# Reading a minibinder interface against a DUF2147 protein

The target is a DUF2147 domain-containing protein from Pseudomonadota: MRAIQTFALLAAILPSLALAQASPVGRWKTIDDETGKVKSIVEITESGGKLRGQVVEILQSDRGPNPTCDKCKGANKDKPIKGMTILWDLVQGGDGWEGGTILDPAKGKTYRSKAKLIDANRLGVSGCVAFICREQVWVRE

The starting minibinder has 66 residues: DNYPSKEQIEKLKVIVKALIPMVERMLKKAEEGQEDPIAKALGFTPETLREMLKILKDMLDLLSPN

Predicted starting complex, target first:
Amino acid sequence: MRAIQTFALLAAILPSLALAQASPVGRWKTIDDETGKVKSIVEITESGGKLRGQVVEILQSDRGPNPTCDKCKGANKDKPIKGMTILWDLVQGGDGWEGGTILDPAKGKTYRSKAKLIDANRLGVSGCVAFICREQVWVRE
Amino acid sequence: DNYPSKEQIEKLKVIVKALIPMVERMLKKAEEGQEDPIAKALGFTPETLREMLKILKDMLDLLSPN
Repeated sequence: MRAIQTFALLAAILPSLALAQASPVGRWKTIDDETGKVKSIVEITESGGKLRGQVVEILQSDRGPNPTCDKCKGANKDKPIKGMTILWDLVQGGDGWEGGTILDPAKGKTYRSKAKLIDANRLGVSGCVAFICREQVWVRE
Repeated sequence: DNYPSKEQIEKLKVIVKALIPMVERMLKKAEEGQEDPIAKALGFTPETLREMLKILKDMLDLLSPN
């Protein structure tokens, strides 16, 4: 009786610890590499095993408070950057998330993307062309 | 996971900036019915040159600050 109750308590604790694992899901500050200031807030959600990131706030803009993607093509052309999906199709693989796409709305260009949690509050988000990648660090809000 | 340093990024930008006009010149010659000797020696077709030019321009934008 006591041994069974002891195992049940340990079993309940173990699943709770697994659920506390850090995840890319949530709200992230994007940082201007030149100034160190927060440019925007991106919300990452997960559906069907895939991550998706949407700009939910603009905090710094050289083009006023409601910038548009003037250099985008297709459906995003001239659309507000606030509300825009800029990260999609990342799937878990390797030591992080890979196989996705990231849109740079300032340049209207997309790149192959991968992402990796550096720690619970820092997300390394990369855009790649061929075998050259550049990482930006997003900071959890 | 070995991303280039800031210093390596600046060197890459210099190289990419130098290559773009060279590839543009090769492509312009090919479109005018002429073949650049370097492009011929390396086996570059007009389609390959267009692909190279797109990749180089995308790299420059990736490596440049927003």

The site centres on target strands that carry hydrophobic Y111, V129 and I132 beside basic K109 and R134, with K107 and F131 in nearby loops. The starting binder meets it with helix 3, the C-terminal tail and Y3. All structures and binding outcomes here are computed, not measured.

## Design 1

Binder D58 forms a salt bridge with target K109, L62 rests against target Y111, V129 and R134, and N66 hydrogen-bonds to target D104 and K107. Do D58F, L62I and N66K together cost us anything in binding?

Prediction: Yes, much binding is lost, and no reliable complex emerges. Removing an acid and adding a lysine may suit this basic patch poorly. We keep the starting design.

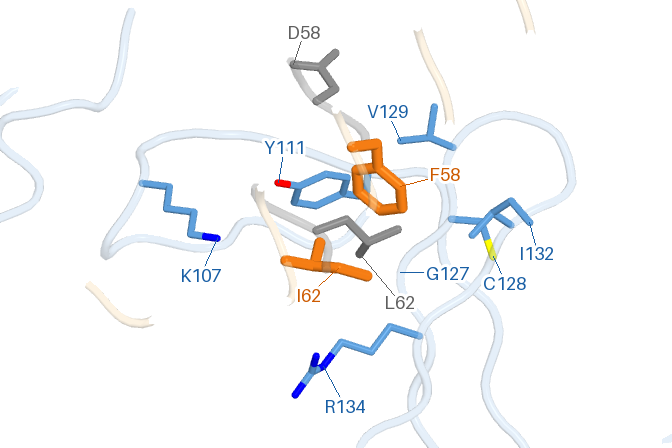
L62I and D58F near target Y111, V129 and R134, with old side chains gray, new ones orange and target residues blue. Here and below, any dashes link polar atoms that lie close in one sampled model; the text follows the consensus of the predictions, so the two can differ.

## Design 2

Binder I9, in helix 1, has no lasting target contact, and I55 only grazes target V129. Is the I9R, I55T variant a stronger binder?

Prediction: Yes, stronger. Neither position changes its contacts, so the cause is unclear. Elsewhere, binder N2 gains hydrogen bonds to the backbone of target F131 and C133, and Y3 pairs its backbone with C133, though Y3 and L62 each give up other bonds. This becomes the best design so far.

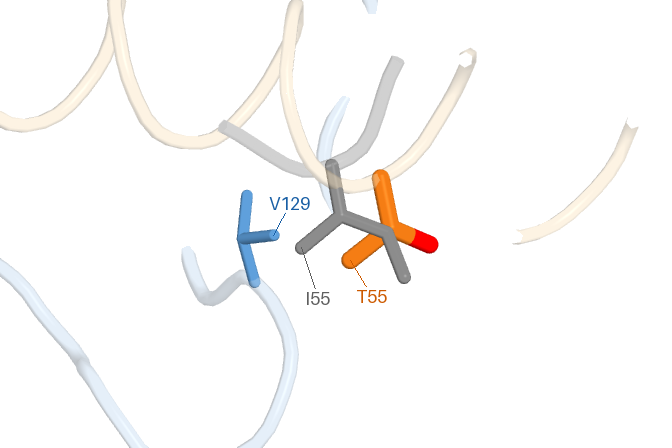
I55T beside target V129.

## Design 3

Binder D61 bridges to target K109 and bonds through its backbone to K107, while P65 touches target R134. Can I order D61E with P65I without worrying about losing binding?

Prediction: No, binding likely drops. I65 still touches R134, but E61 keeps only contact with K109, and binder S64 loses its bond to K107. The longer acid may fit less well between these lysines.

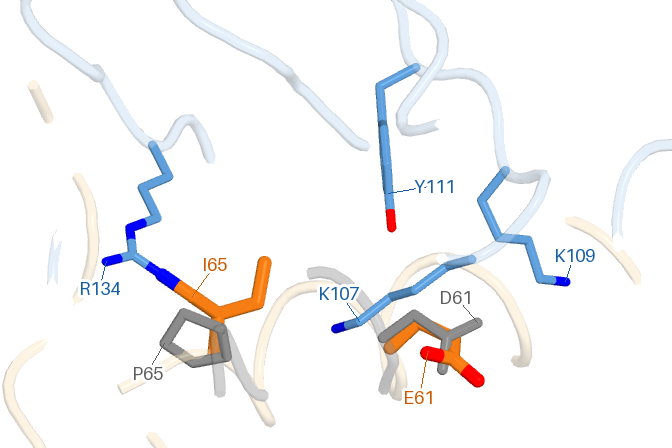
D61E and P65I near target K107, K109 and R134.

## Design 4

Binder D1 hydrogen-bonds to target S126 and lies against C133 and E135. M59 covers target V129 and I132. What would you anticipate from D1K with M59A?

Prediction: A decline. K1 touches only E135, and A59 hardly reaches V129. Lost polar bonds and reduced hydrophobic cover could both contribute.

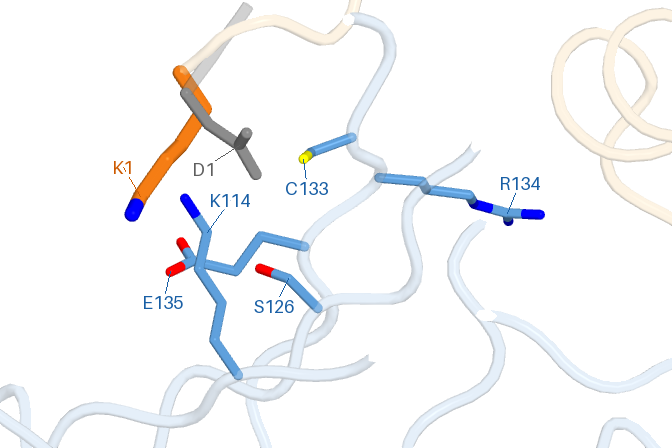
D1K near target K114, S126, C133 and E135.

## Design 5

Binder Y3 lies along target C133 and R134, and D58 pairs with target K109. I'm worried Y3R with D58A might wreck binding. Should I be?

Prediction: Yes, binding worsens sharply, with no dependable docked arrangement. Both replacements make the binder more positive, probably a poor match for K109 and R134.

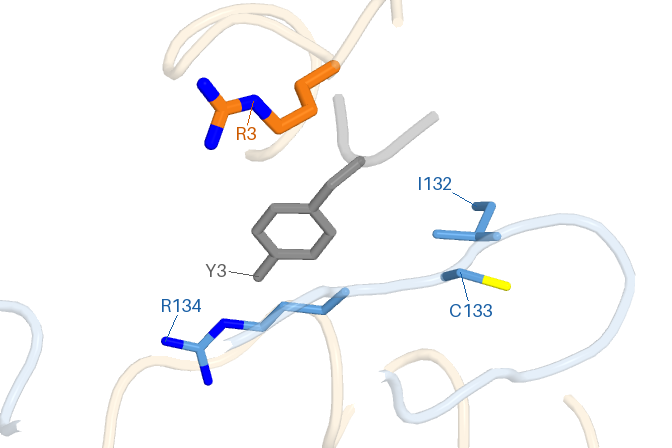
Y3R, laid onto the earlier design's pose, near target I132, C133 and R134.

## Design 6

Binder N2 hydrogen-bonds to the backbone of target F131 and C133, while L63 just brushes target I132. Do N2R and L63E cost us binding?

Prediction: Yes, heavily, and the binder's placement becomes uncertain. Either new charge could be unwelcome beside the hydrophobic F131 and I132.

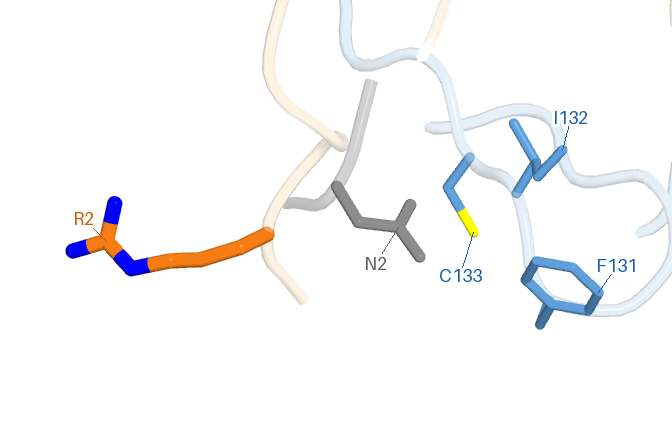
N2R near target F131, I132 and C133.

## Design 7

Binder D1 and Y3 both meet target C133, and D58 bridges to target K109. Does combining D1V, Y3A and D58Y make a stronger binder?

Prediction: No, a weaker one. Y58 spreads over target K109, Y111 and V129 but cannot form the salt bridge. V1 and A3 lose steady contact, and binder N2 loses its bonds. The added aromatic surface apparently cannot make up for these losses.

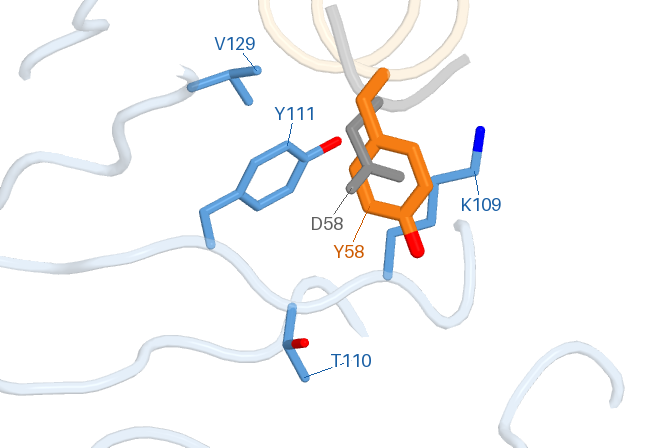
D58Y near target K109, Y111 and V129.

## Design 8

Binder N2 bonds to target F131 and C133, and L62 nestles among target Y111, V129, I132 and R134. Can I safely order N2G with L62R?

Prediction: No, binding should fall steeply, and no trustworthy pose is found. Arginine would put a positive charge into a largely hydrophobic hollow beside R134, while glycine may loosen the N-terminus.

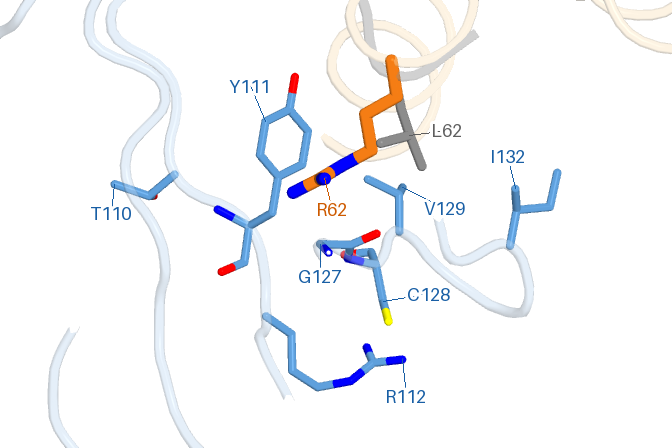
L62R, laid onto the earlier design's pose, near target Y111, V129 and I132.

## Design 9

Binder D58 and D61 both pair with target K109, and L62 fills the hollow by target Y111. What outcome would you expect from D58Y, D61Q and L62Y?

Prediction: Weaker binding. Y58 again lies over K109, Y111 and V129, and Y62 adds hydrogen bonds to the backbone of target G127, I132 and R134. Yet Q61 scarcely meets K109. Leaving that lysine without its acidic partners may outweigh the new bonds.

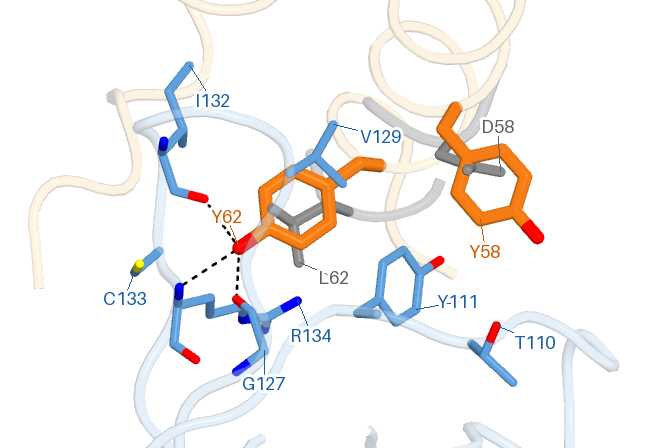
L62Y and D58Y near target Y111, G127, V129, I132 and R134.

## Design 10

Binder L62 sits in the target's hydrophobic hollow, and P65 touches target R134. Should I worry about L62E with P65G?

Prediction: Yes, binding worsens. E62 only skims target Y111 and V129, and G65 has no stable contact. Binder M59 now reaches target A130 and F131, while N2 and Y3 lose their hydrogen bonds. Even with basic neighbours, the hollow seems to suit an acid poorly.

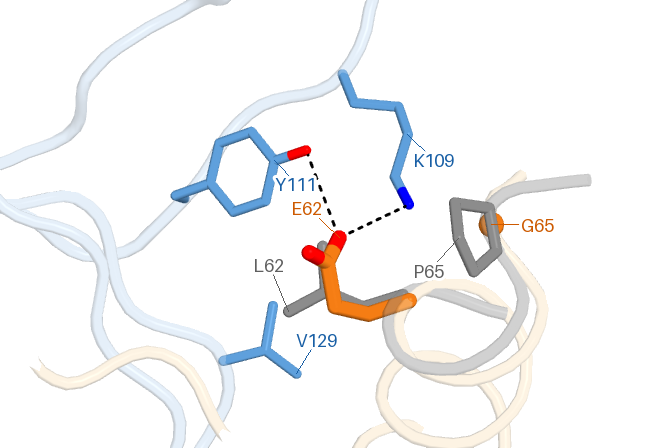
L62E and P65G near target K109, Y111 and V129, with the old binder laid onto the new pose.

## Design 11

Binder D61 engages target K107 and K109, and P65 leans on target R134. Is there a binding cost to D61W with P65Q?

Prediction: Yes, a large one, and the complex cannot be reliably placed. Tryptophan trades a charge pair for bulk, and losing proline may leave the tail floppier.

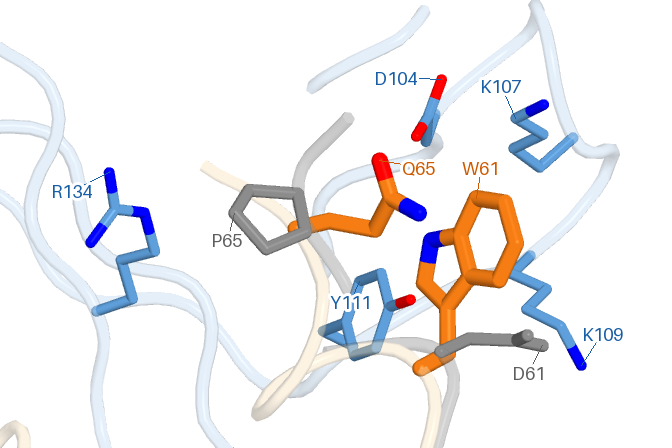
D61W and P65Q near target K107, K109 and R134.

## Design 12

Binder D1 bonds to target S126, D58 bridges to target K109, and the backbone of S64 bonds to target K107. Is the D1E, D58E, S64L variant stronger?

Prediction: No, far weaker, with no convincing bound structure. The charges are unchanged, so the reach of the acids or the bulk of leucine may be responsible.

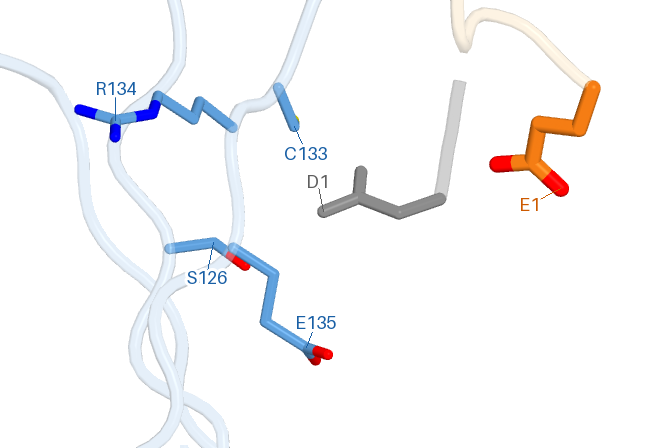
D1E, laid onto the earlier design's pose, near target S126, C133 and E135.

## Design 13

Binder Y3 contacts target C133 and R134, and M59 covers target V129 and I132. Can I order Y3R with M59N and count on keeping binding?

Prediction: No, binding likely drops a long way, and the docking is unresolved. Arginine may be repelled by R134, and polar asparagine is probably poor cover for V129 and I132.

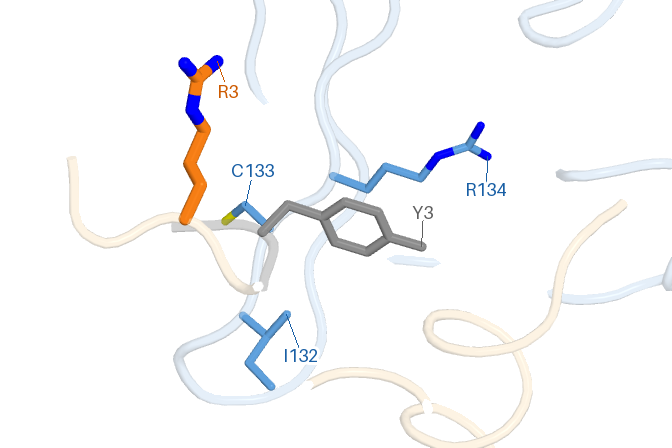
Y3R, laid onto the earlier design's pose, beside target I132, C133 and R134.

## Design 14

Binder D61 and S64 both bond through their backbones to target K107, and D61 also pairs with K109. What would you anticipate from D61E with S64L?

Prediction: A steep decline, without a credible pose. D61E fares worse here than in design 3, and S64L also appears in design 12, suggesting that leucine fits the tail poorly, though it is never tested alone.

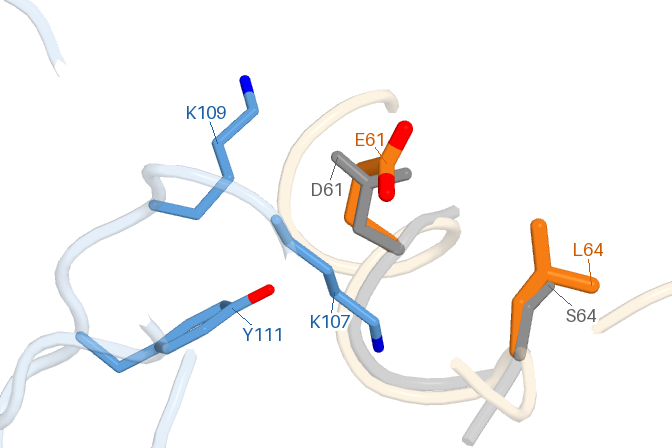
D61E and S64L near target K107, K109 and Y111.

## Design 15

Binder D61 pairs with target K109, and L62 reaches target Y111, V129, I132 and R134. Might D61E with L62V harm binding?

Prediction: Yes, binding weakens. E61 keeps the salt bridge this time but loses target K107, as does binder S64. V62 reaches only Y111 and V129. Matching charge and hydrophobicity seems insufficient when side-chain length changes.

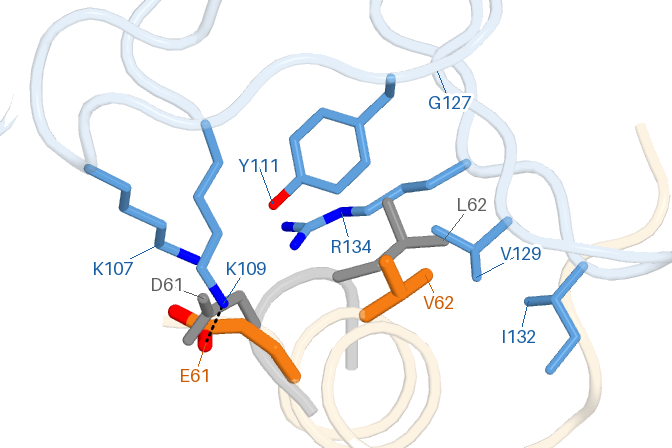
L62V and D61E near target K109, Y111, V129 and I132.

## Design 16

Binder Y3 runs along target C133 and R134, and L62 occupies the hollow. Do Y3E and L62K cost us anything?

Prediction: Yes, a great deal of binding, and no clear pose remains. Like arginine and glutamate before it, lysine at 62 probably pays for carrying a charge among hydrophobic groups, although Y3E may contribute.

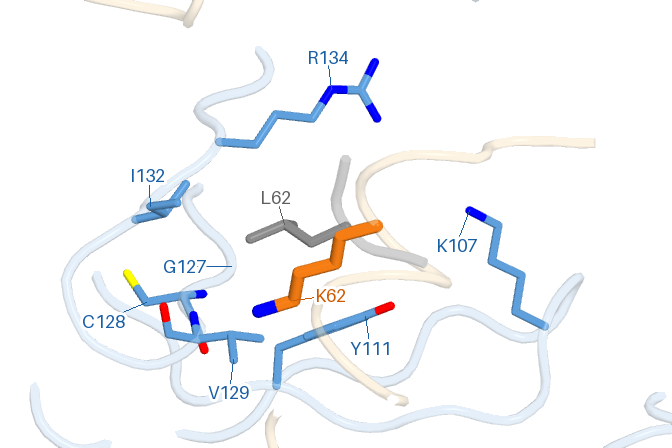
L62K, laid onto the earlier design's pose, near target Y111, V129, I132 and R134.

## Design 17

Binder Y3 pairs its backbone with target C133, while L12 in helix 1 and T45 in a loop make no persistent target contact. Is the Y3T, L12Y, T45N variant a stronger binder?

Prediction: Yes, stronger. T3 only brushes target C133 and E135, and N45 stays clear, but Y12 now lies against target I132. Binder D1 gains salt bridges with target R112 and K114, and N2 bonds to F131 backbone to backbone. The smaller residue at 3 may let the N-terminus resettle, or Y12 may help by covering I132. This is now the best design so far.

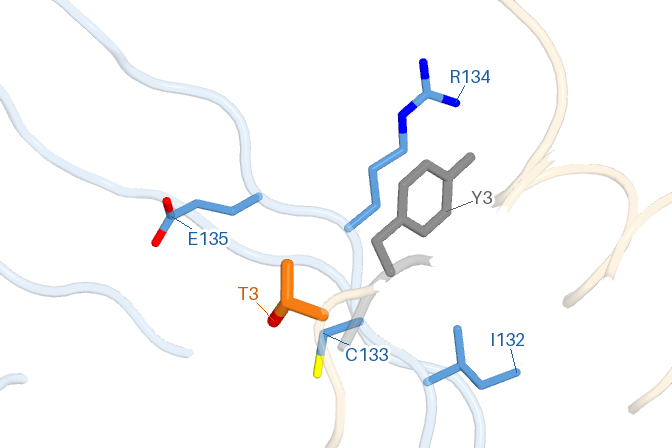
Y3T near target I132, C133, R134 and E135.

## Design 18

Binder D1 now bridges to target R112 and K114, and Y12 rests on target I132. Can I order D1T with Y12R without losing binding?

Prediction: No, binding should drop sharply. T1 loses steady contact, R12 hardly touches I132, and binder N2 and P4 lose their hold on target F131 through C133. The salt bridges and aromatic cover probably help secure this whole end of the binder.

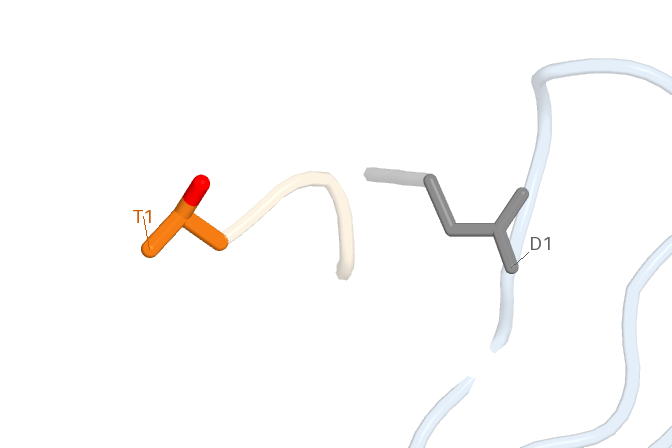
D1T, with the old binder laid onto the new pose and no target residue close enough to draw.

## Design 19

Binder N2 bonds through its backbone to target F131 and C133, as S64 does to target K107 and R134. If you tried N2I with S64T, what would you anticipate?

Prediction: An improvement. Both positions keep their backbone bonds, and I2 adds side-chain contact with target F131 and I132. Binder N66 gains a bond to K107, while K57 and P65 lose backbone bonds. Isoleucine favors extended strands and suits these hydrophobic neighbours, a plausible explanation, though T64 may share the credit. Both replacements are kept.

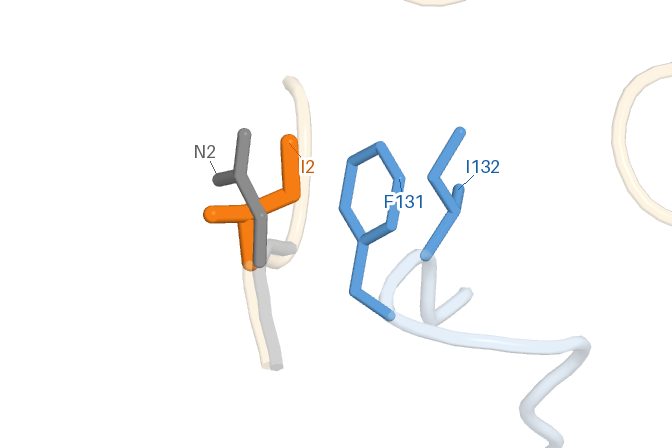
N2I beside target F131 and I132.

## What this target wants from a binder

Design 19 is the best overall and is predicted to bind far better than the start. It carries N2I, Y3T, I9R, L12Y, T45N, I55T and S64T: DITPSKEQREKYKVIVKALIPMVERMLKKAEEGQEDPIAKALGFNPETLREMLKTLKDMLDLLTPN

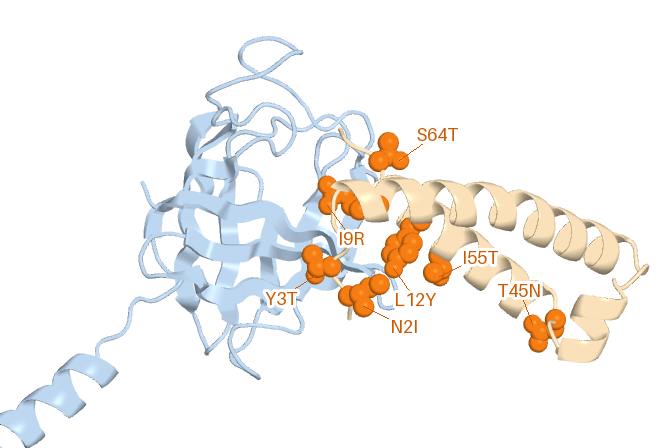
The final complex, with the target pale blue, the binder pale orange and side chains that differ from the start as orange spheres.

The predictions favor a hydrophobic centre edged with short acids. Binder L62 fills the hollow at target Y111, V129 and I132, supported by M59 and Y12. Binder D58 and D61 pair with target K109, and D1 pairs with target R112 and K114. At the ends, hydrophobic I2 lies along target F131 through C133, and small, polar T64 bonds through its backbone to target K107 and R134.

Since replacements always come in groups, the lessons for single positions are inferences. The predictions favor keeping leucine at 62 and the three aspartates, and avoiding charge at 62, small or polar residues at 59, arginine at 2, 3 or 12, and leucine at 64.